# Side-chain substitutions in a nanobody against Myxococcota GTP cyclohydrolase I

The site on GTP cyclohydrolase I from Myxococcota posed a problem of mixed chemistry. Valines on its strands and leucine, isoleucine and alanine on a helix offered nonpolar surface, but aspartate, histidine and arginine lay among or beside them. Covering such a surface displaces water from both kinds of group, and polar groups that lose water need new partners.

Target sequence: MTRRPADLDRATRAVEDFLDALGVPVSSDPELSETGRRVAEAFASDLLEGYALDPAVILGEATSSSASGLVVVTGIATTAMCPHHLLPASGVVHVGYLPGEKVVGLGAIARLVDCFARRLILQEDLGQRVVDALVAHLGARGAGAVVDLVPTCMTARGGRRHGSRAVTTAYAGVMAADASARQELLAAIAVAGGADGGAGGR

Starting nanobody (VHH) sequence: QVQLVEYGGGSVQAGGYLRLSCVASGSDFSRYIMGWYRQAPGKERELVASIIIDDVTYYADSVKGRFTISRDNAKNTVYLQMNSLKPEDTAVYYCAALPLRNLSQRYWGQGTQVTVSS

In silico complex, binder last:
């Protein structure tokens, strides 16, 4: 199926019509004169650009490797768009995989996360699509992700102040089946956070 | 910001057991990797066990099968159950909280002494 290219003029007008229908004075307030265009551009080129990206192409930058140890990329700054109200959720993703015959660089892992995050997507689906793509397109023996986003709809729309369920995990391949593989991932993430070597508490 | 206070240290004979607890306050407990570290005299501090969420844990090889980490989110508390204790487990045990959003900013408790005599 061919993806329909973005029509920024149409998107701009649609945003203006939406705000006008809600009683926002977009045509008469000079501070709002560019809102429709700015929204259309931000969504098309950034927040929803994932629909134009192909995870198989991103992971096609892989190189052959005989490495068998866990590969971990931590602290990937991430914004996803929640499909319920079109509000962002921002935070971090941590990703690890057990290589098959190929590995990819840090940049490709971050782009893979963005590929799935920059869509209308739930946080738990983001993590699962990342790890599934690593198995399916990179040939990883297993993959895991820890996703910690703060959804704006929880904080801005008067939801409960807990935020306690914004952390999700996802696993694929041997990490889905084997607790030891999941434990290895947790250890690698905790070690990455301990780069200071535990030089003493404050 | 999170503040951590450890409880449950003490002296015990080899083969005995202790249960450490660490109470966290001051922020959203669920967004941290919680862990127990230990430091014996003259040694570097080492990770003993950690937990991201209730079902995902890590253990150092030296404690596997003997130690169990768990958490109670309602009480903002993480536990370390230590069974079959050995003299080489003697150390100061530290609770640590590692924010998922910033893995370079770890918070520490003040530590609690565990002494295992033969």
């Amino acid at each position: 199926m061919t993806r329909r290219p973005a029509d920024l003029d149409r998107a701009t007008r649609a945003v203006e019509d939406f705000l006008d229908a809600l009683g926002v004075p977009v045509s008469s307030d000079p501070e709002l004169s560019e809102t429709g265009r700015r929204v259309a551009e931000a969504f098309a080129s950034d927040l929803l650009e994932g629909y134009a990206l192909d995870p198989a192409v991103i992971l096609g930058e892989a190189t052959s490797s005989s490495a068998s140890g866990l590969v971990v990329v931590t602290g990937i700054a991430t914004t996803a768009m929640c499909p319920h109200h079109l509000l962002p959720a921002s935070g971090v993703v941590h990703v690890g995989y057990l290589p098959g015959e190929k590995v990819v660089g840090l940049g490709a892992i971050a782009r893979l996360v963005d590929c799935f995050a920059r869509r209308l997507i739930l946080q738990e689906d983001l993590g699962q699509r990342v790890v599934d793509a690593l198995v399916a397109h990179l040939g990883a023996r297993g993959a895991g992700a820890v996703v910690d986003l703060v959804p704006t709809c929880m904080t801005a729309r008067g939801g409960r102040r807990h935020g306690s369920r914004a952390v999700t995990t996802a696993y694929a391949g041997v990490m889905a089946a084997d607790a030891s593989a999941r434990q290895e991932l947790l250890a690698a993430i905790a070690v990455a956070g301990g780069a200071d070597g535990g030089a003493g508490g404050r | 910001q999170v503040q951590l206070v450890e409880y449950g240290g003490g002296s015990v004979q080899a083969g005995g057991y202790l249960r450490l607890s660490c109470v966290a306050s001051g922020s959203d407990f669920s967004r941290y990797i919680m862990g127990w570290y230990r430091q014996a005299p003259g040694k570097e501090r080492e990770l003993v066990a950690s937990i991201i969420i209730d079902d995902v844990t890590y253990y150092a090889d030296s404690v596997k099968g003997r130690f169990t980490i768990s958490r109670d989110n309602a009480k903002n508390t993480v536990y370390l159950q230590m069974n079959s204790l050995k003299p080489e487990d003697t150390a100061v045990y530290y609770c640590a909280a590692l924010p998922l959003r910033n893995l370079s900013q770890r918070y520490w408790g003040q530590g609690t002494q565990v002494t295992v005599s033969s």

All structures and effects on binding described here were computed, not measured in a laboratory. Residues were numbered sequentially along each chain, without an antibody numbering scheme. Each step was made on, and compared with, the best design so far, called the parent.

## Step 1: p.Tyr58Asn

Binder Tyr58, in CDR2, rested against Ala187 of the target helix. Upon p.Tyr58Asn, the complex was predicted to form less readily, and the parent was kept. The variant could not be placed reliably. Asparagine was probably too short and polar to replace the ring against the helix.

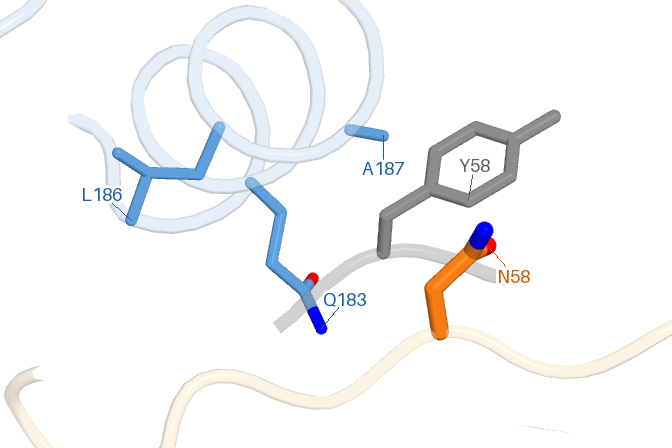
The p.Tyr58Asn substitution, with the old side chain in gray, the new one in orange and target Gln183, Leu186 and Ala187 in blue. In every panel, a dashed line is a polar contact in that particular model; the text follows the consensus of the predictions, so the two can differ.

## Step 2: p.Ile52Leu

Ile52 of CDR2 contacted target Val146 and Leu186. Bearing p.Ile52Leu, the binder was predicted to bind more strongly and became the parent. Leucine kept both partners. Binder Asp54 gained contact with target Thr169 and a hydrogen bond to Tyr171, and binder Arg31 reached target Val167, while framework Trp108 left target Gly198. Moving the side-chain branch outward may have let the loop settle differently while preserving its nonpolar contacts.

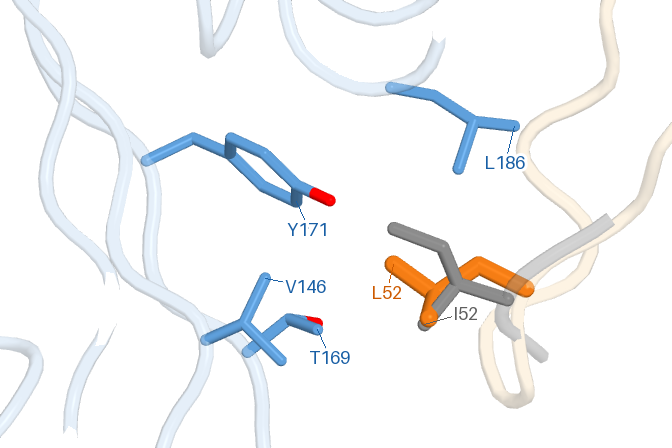
The p.Ile52Leu substitution with target Val146, Thr169, Tyr171 and Leu186.

## Step 3: p.Ile53Leu and p.Tyr59Phe

In CDR2, Ile53 lay against target Val167, whereas Tyr59 had no stable target contact. The variant with p.Ile53Leu and p.Tyr59Phe was modelled as an improved binder, and both substitutions were carried forward. Leu53 only grazed target Val167 and Thr169, and Phe59 grazed target Gln183. Binder Leu52 shifted from target Leu186 to Val167, and binder Asp54 lost target Thr169. These contacts did not explain the gain, and neither substitution could be credited alone.

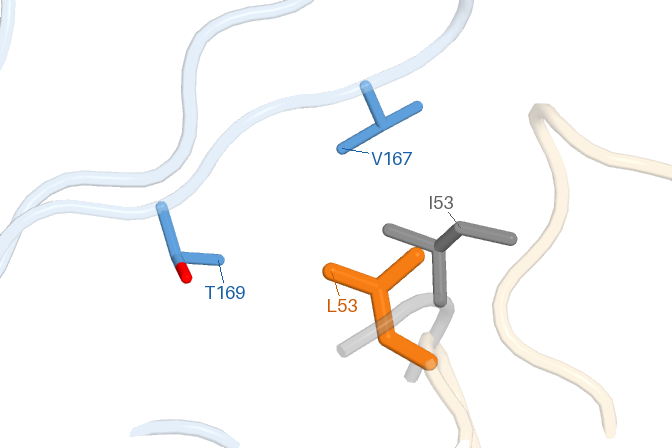
The p.Ile53Leu substitution with target Val167 and Thr169.

## Step 4: p.Ser104Ile

Ser104 of CDR3 lightly touched target Gly193. Upon p.Ser104Ile, the complex was expected to form less readily, so serine was retained. Isoleucine made the same marginal contact, and binder Leu53 gained target Thr169. The added nonpolar bulk apparently found little to bury itself against.

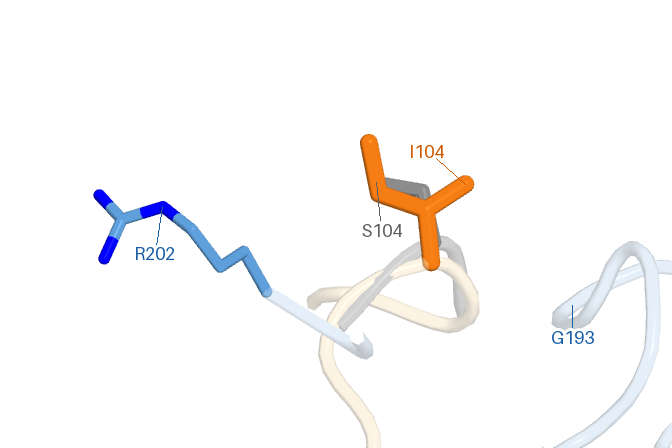
The p.Ser104Ile substitution with target Gly193 and Arg202.

## Step 5: p.Arg101Leu

Arg101 of CDR3 made glancing contact with target Val92 and Asp148. Bearing p.Arg101Leu, the binder was predicted to bind much less strongly and was set aside. No reliable binding arrangement emerged. Arginine's charge near the target aspartate, or its ability to donate hydrogen bonds, may have mattered more than its light contacts suggested.

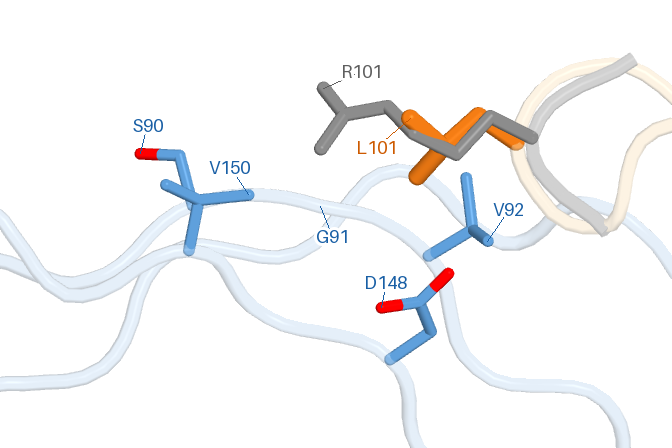
The p.Arg101Leu substitution with target Ser90, Gly91, Val92, Asp148 and Val150.

## Step 6: p.Arg31Ser and p.Pro99Asp

Arg31 of CDR1 formed a salt bridge with target Asp148 and lay against Ala166; Pro99 of CDR3 had no persistent partner. The variant with p.Arg31Ser and p.Pro99Asp was modelled as a severely compromised binder and was dropped. Ser31 hydrogen-bonded to target Arg165. Asp99 formed a salt bridge with that arginine but also approached target Asp148, and CDR2 contacts rearranged. Leaving Asp148 beside a like charge instead of its former partner was a plausible cause, although the substitutions were not separated.

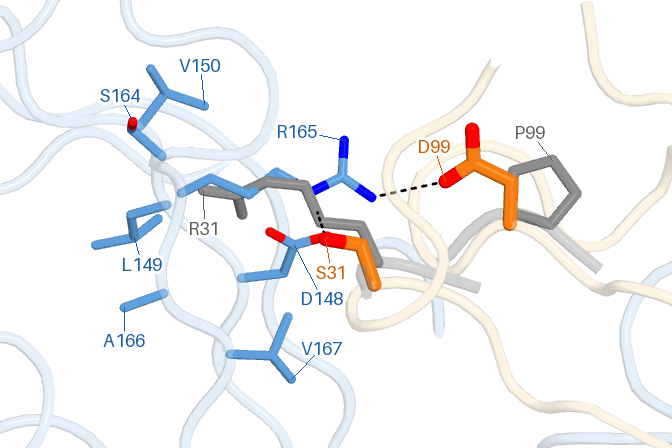
The p.Arg31Ser and p.Pro99Asp substitutions with target residues including Asp148, Arg165 and Ala166.

## Step 7: p.Gln105Leu

Gln105 of CDR3 made no lasting contact with the target. Upon p.Gln105Leu, the complex was predicted to form about as readily, and the parent was unchanged. Leucine also found no partner, which suggested that this side chain contributed little to the interface.

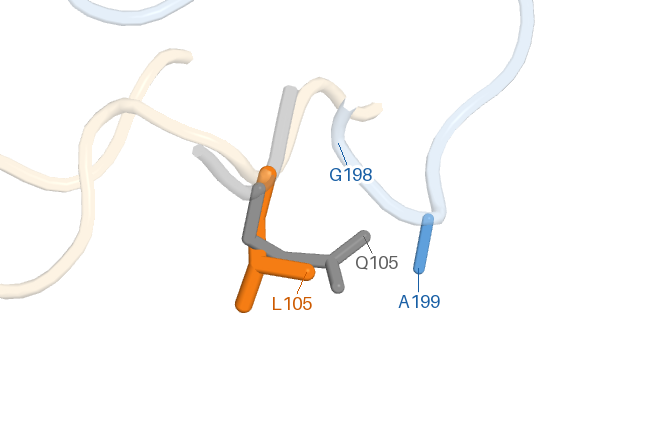
The p.Gln105Leu substitution with target Gly198 and Ala199.

## Step 8: p.Arg31Tyr and p.Ser104Phe

Binder Arg31 paired with target Asp148 and contacted Ala166, while binder Ser104 brushed target Gly193. Bearing p.Arg31Tyr and p.Ser104Phe, the binder was computed to bind less strongly and was not retained. Tyr31 lay along target Arg165, Ala166 and Val167 and hydrogen-bonded to the Arg165 backbone; Phe104 only skimmed target Gly193 and Asp196. Binder Arg101 moved against target Asp148 and the like-charged Arg165. The new aromatic contacts perhaps failed to offset this repulsion and the lost salt bridge, though Phe104 could also have contributed.

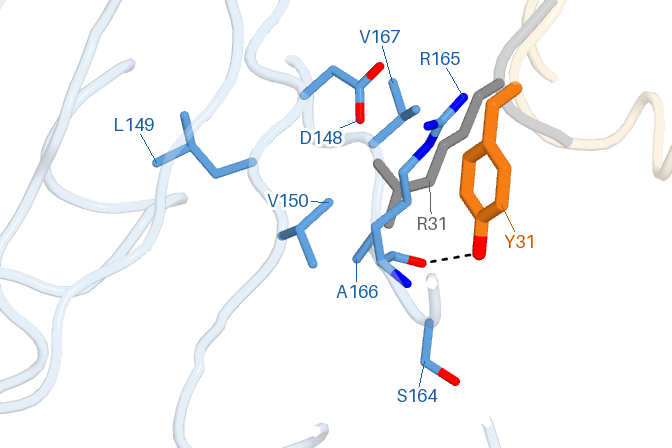
The p.Arg31Tyr substitution with target residues including Asp148, Arg165, Ala166 and Val167.

## Step 9: p.Ser30Glu

Ser30 of CDR1 grazed target Val167. Variant p.Ser30Glu behaved in the prediction as an improved binder and became the parent. Glu30 touched target Ala166 and Val167 only lightly, which did not account for the gain. Longer-range attraction to target Arg161 or Arg165 was possible, but no salt bridge appeared.

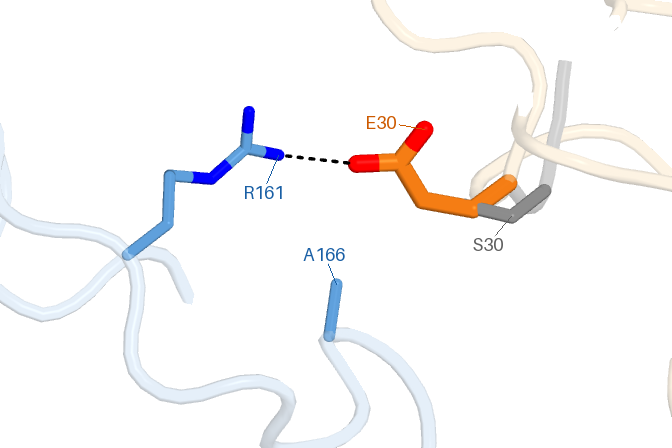
The p.Ser30Glu substitution with target Arg161 and Ala166.

## Step 10: p.Arg31Pro

In this parent, binder Arg31 formed a salt bridge with target Asp148 and hydrogen bonds to the backbones of Leu149 and Ala166. Upon p.Arg31Pro, the complex was predicted to form far less readily, and arginine was kept. The variant's position on the target was uncertain. Proline offered neither charge nor hydrogen-bond donors and may also have distorted CDR1.

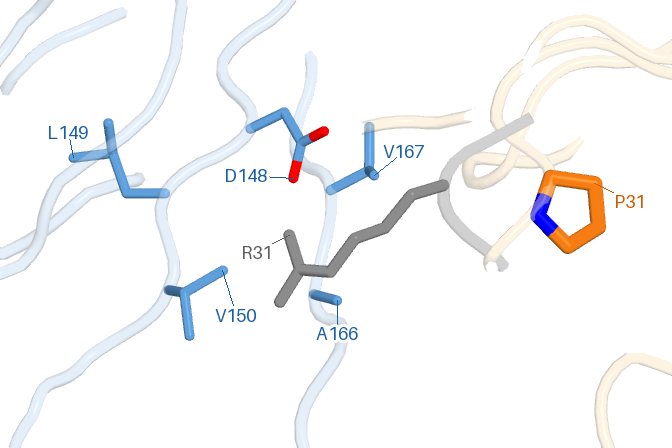
The p.Arg31Pro variant laid onto the parent's pose, with target Asp148, Leu149, Val150, Ala166 and Val167.

## Step 11: p.Leu52Arg

Leu52 of CDR2 sat against target Val146 and Val167. Bearing p.Leu52Arg, the binder was expected to bind much less strongly and was discarded. No dependable complex was obtained. A long, charged side chain was probably hard to accommodate against valines, which could not compensate for its loss of water.

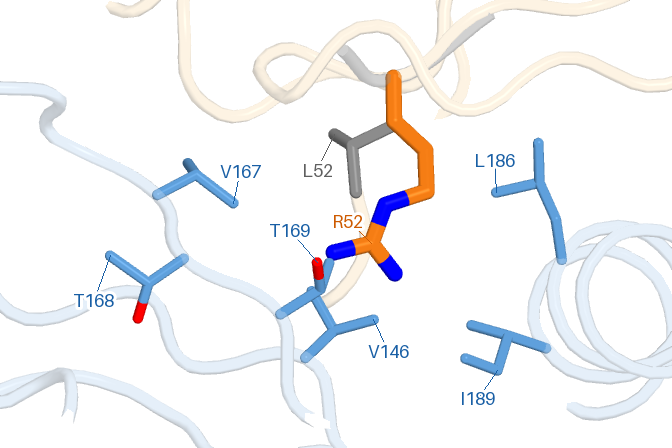
The p.Leu52Arg variant laid onto the parent's pose, with target residues including Val146, Val167 and Leu186.

## Step 12: p.Glu30Tyr and p.Ser104Thr

Binder Glu30 brushed target Ala166 and Val167, and binder Ser104 brushed target Gly193. The variant with p.Glu30Tyr and p.Ser104Thr was modelled as a greatly compromised binder, and the parent stood. Tyr30 settled against target Val167, while Thr104 grazed target Gly193 and Asp196. Nonpolar contacts shifted elsewhere, and binder Arg31 lost its contact and hydrogen bond with target Ala166. The ring may have disturbed the neighboring arginine, but a cost from branching at position 104 could not be excluded.

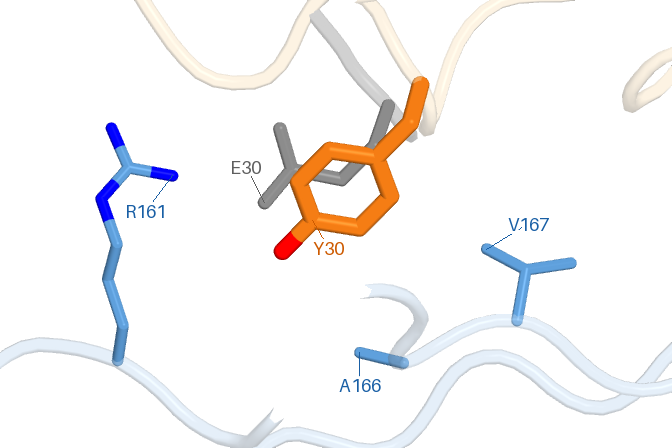
The p.Glu30Tyr substitution with target Arg161, Ala166 and Val167.

## Step 13: p.Thr57Pro

Thr57 of CDR2 made slight contact with target Gln183 and Leu186. Upon p.Thr57Pro, the complex was computed to form far less readily, and threonine was retained. The Pro57 backbone hydrogen-bonded to target Gln183, and binder Asp55 to target Tyr171. However, binder Val56 lost target Leu186, and binder Leu52 moved from target Val167 to Leu186. Proline's constrained backbone likely reshaped CDR2 at a cost that the new bonds did not repay.

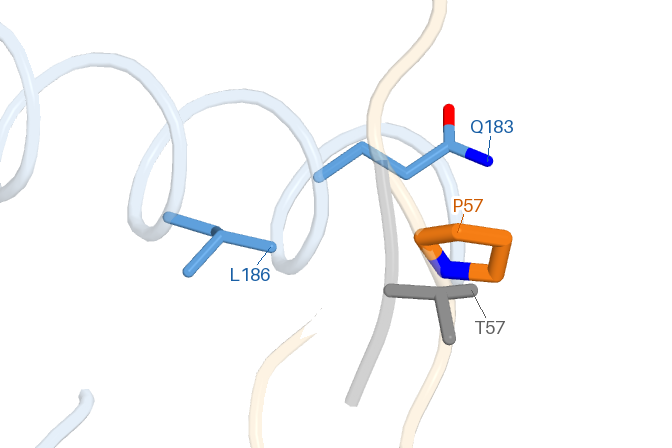
The p.Thr57Pro substitution with target Gln183 and Leu186.

## Step 14: p.Leu53Gln

In this parent, Leu53 of CDR2 rested on target Arg165. Bearing p.Leu53Gln, the binder was predicted to bind less strongly and was not carried forward. Gln53 hydrogen-bonded to the target Val167 backbone, while binder Arg31 lost its bond to target Ala166. In effect, one hydrogen bond seemed to have been traded for another at the expense of leucine's packing.

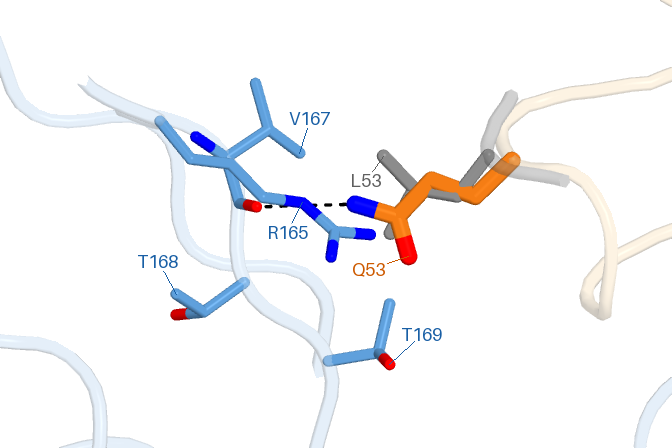
The p.Leu53Gln substitution with target Arg165, Val167, Thr168 and Thr169.

## Step 15: p.Arg31Ser and p.Leu98Lys

Binder Arg31 engaged target Asp148, Leu149 and Ala166, and Leu98 of CDR3 covered target Ala190. The variant with p.Arg31Ser and p.Leu98Lys behaved in the prediction as a severely compromised binder and was dropped. Ser31 hydrogen-bonded to target Asp148 and Arg165. Lys98 stayed against target Ala190 and bonded to its backbone and that of Ala192. Losing the salt bridge, placing a charge against the nonpolar helix, or both may have outweighed these bonds.

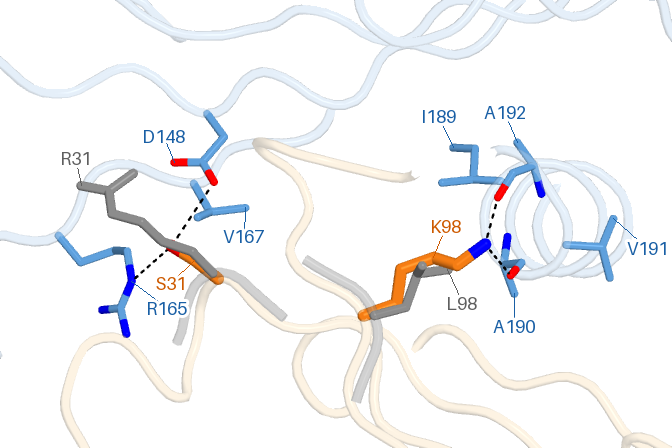
The p.Arg31Ser and p.Leu98Lys substitutions with target residues including Asp148, Arg165, Ala190 and Ala192.

## Step 16: p.Leu100His and p.Arg101Val

In CDR3, Leu100 contacted target Val146, Asp148 and Val167, and its backbone hydrogen-bonded to target His94. Binder Arg101 bonded to the target Ser90 backbone. Upon p.Leu100His and p.Arg101Val, the complex was predicted to form far less readily, and neither was kept. The variant could not be positioned with confidence. Polar histidine may have suited the valines poorly, but removal of Arg101 might have sufficed, given step 5.

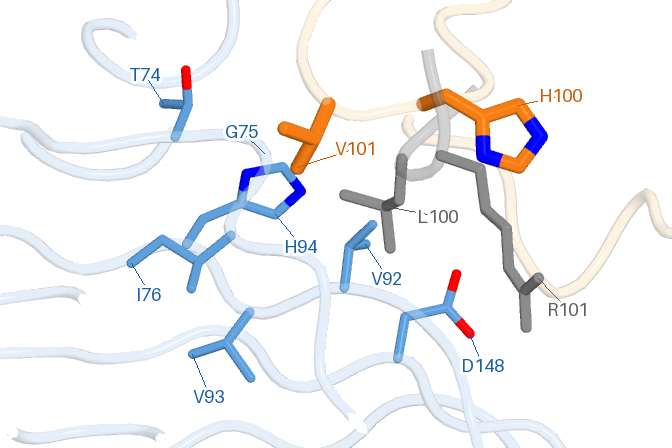
The variant with p.Leu100His and p.Arg101Val laid onto the parent's pose, with target residues including Val92, His94 and Asp148.

## Step 17: p.Leu98Phe

Leu98 of CDR3 lay against Ala190 of the target helix. Bearing p.Leu98Phe, the binder was computed to bind much less strongly, so leucine remained. Phe98 kept that contact, but binder Arg31 lost its contact and hydrogen bond with target Ala166. The larger, rigid ring may have shifted the binder's seating, although these changes hardly explained so large a loss.

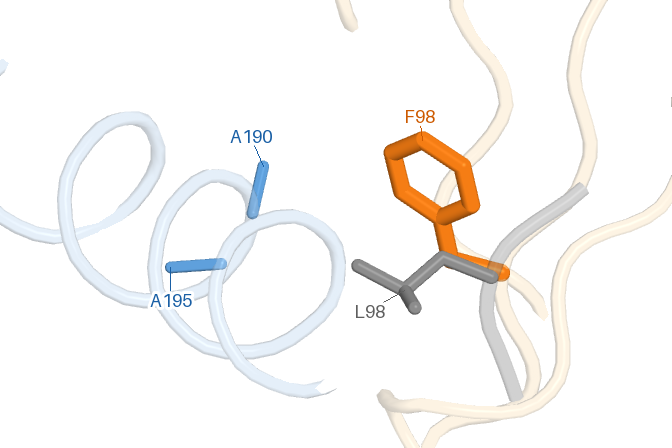
The p.Leu98Phe substitution with target Ala190 and Ala195.

## Step 18: p.Leu103Gln

Leu103 of CDR3 nestled against target Thr74, His94 and Ile189. Variant p.Leu103Gln was modelled as a greatly compromised binder and was set aside. Of those partners, Gln103 retained only His94. Other binder residues gained contacts, but binder Arg31 again lost target Ala166. A polar amide was probably a poor replacement for a leucine that had bridged the target's loop, strand and helix.

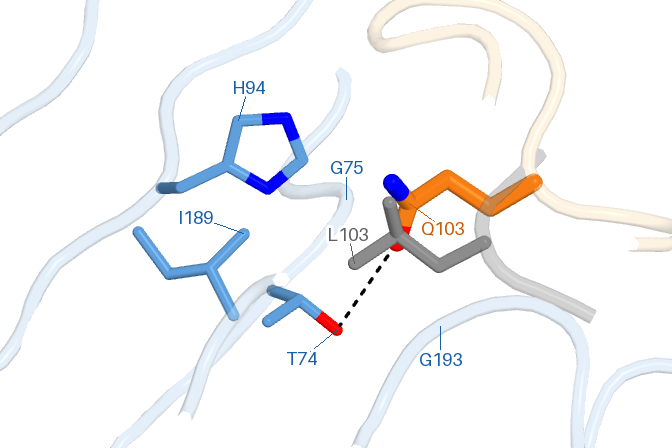
The p.Leu103Gln substitution with target Thr74, Gly75, His94, Ile189 and Gly193.

## The design with p.Ser30Glu, p.Ile52Leu, p.Ile53Leu and p.Tyr59Phe

The best design was the parent established in step 9. It was predicted to bind far better than the starting nanobody, and its interface was modelled with confidence.

Final sequence: QVQLVEYGGGSVQAGGYLRLSCVASGSDFERYIMGWYRQAPGKERELVASILLDDVTYFADSVKGRFTISRDNAKNTVYLQMNSLKPEDTAVYYCAALPLRNLSQRYWGQGTQVTVSS

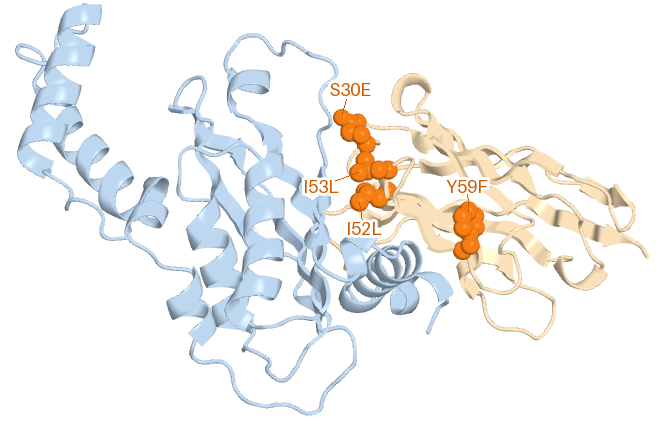
The whole final complex, with the target in pale blue, the binder in pale orange and the side chains that differ from the start as orange spheres.

## What the predictions favored at this site

The predictions favored aliphatic side chains over the target's nonpolar surface: binder Leu52 and Leu100 against target Val146 and Val167, binder Leu98 against target Ala190, and binder Leu103 against target Thr74, His94 and Ile189. Shape appeared to matter, since leucine outperformed isoleucine at position 52 and phenylalanine at 98. Binder Ile33, Val56 and the aromatic Tyr58 covered the helix around target Leu186 and Ala187, although the first two were never varied.

Among the binder's polar residues, the predictions favored Arg31, which joined target Asp148 to nearby backbone groups, Arg101 by the target Ser90 backbone, and Glu30 at the rim. Binder Arg106 formed a salt bridge with target Asp196, but its contribution was untested.

They disfavored charged or polar replacements at binder positions 52, 53, 58 and 103, proline at 31 or 57, and every variant that removed Arg31 or Arg101. Variants enlarging Ser104 also fared worse, though only isoleucine was tried alone. New hydrogen bonds did not improve predicted binding when they came at the cost of the Arg31 salt bridge or of nonpolar packing in CDR2.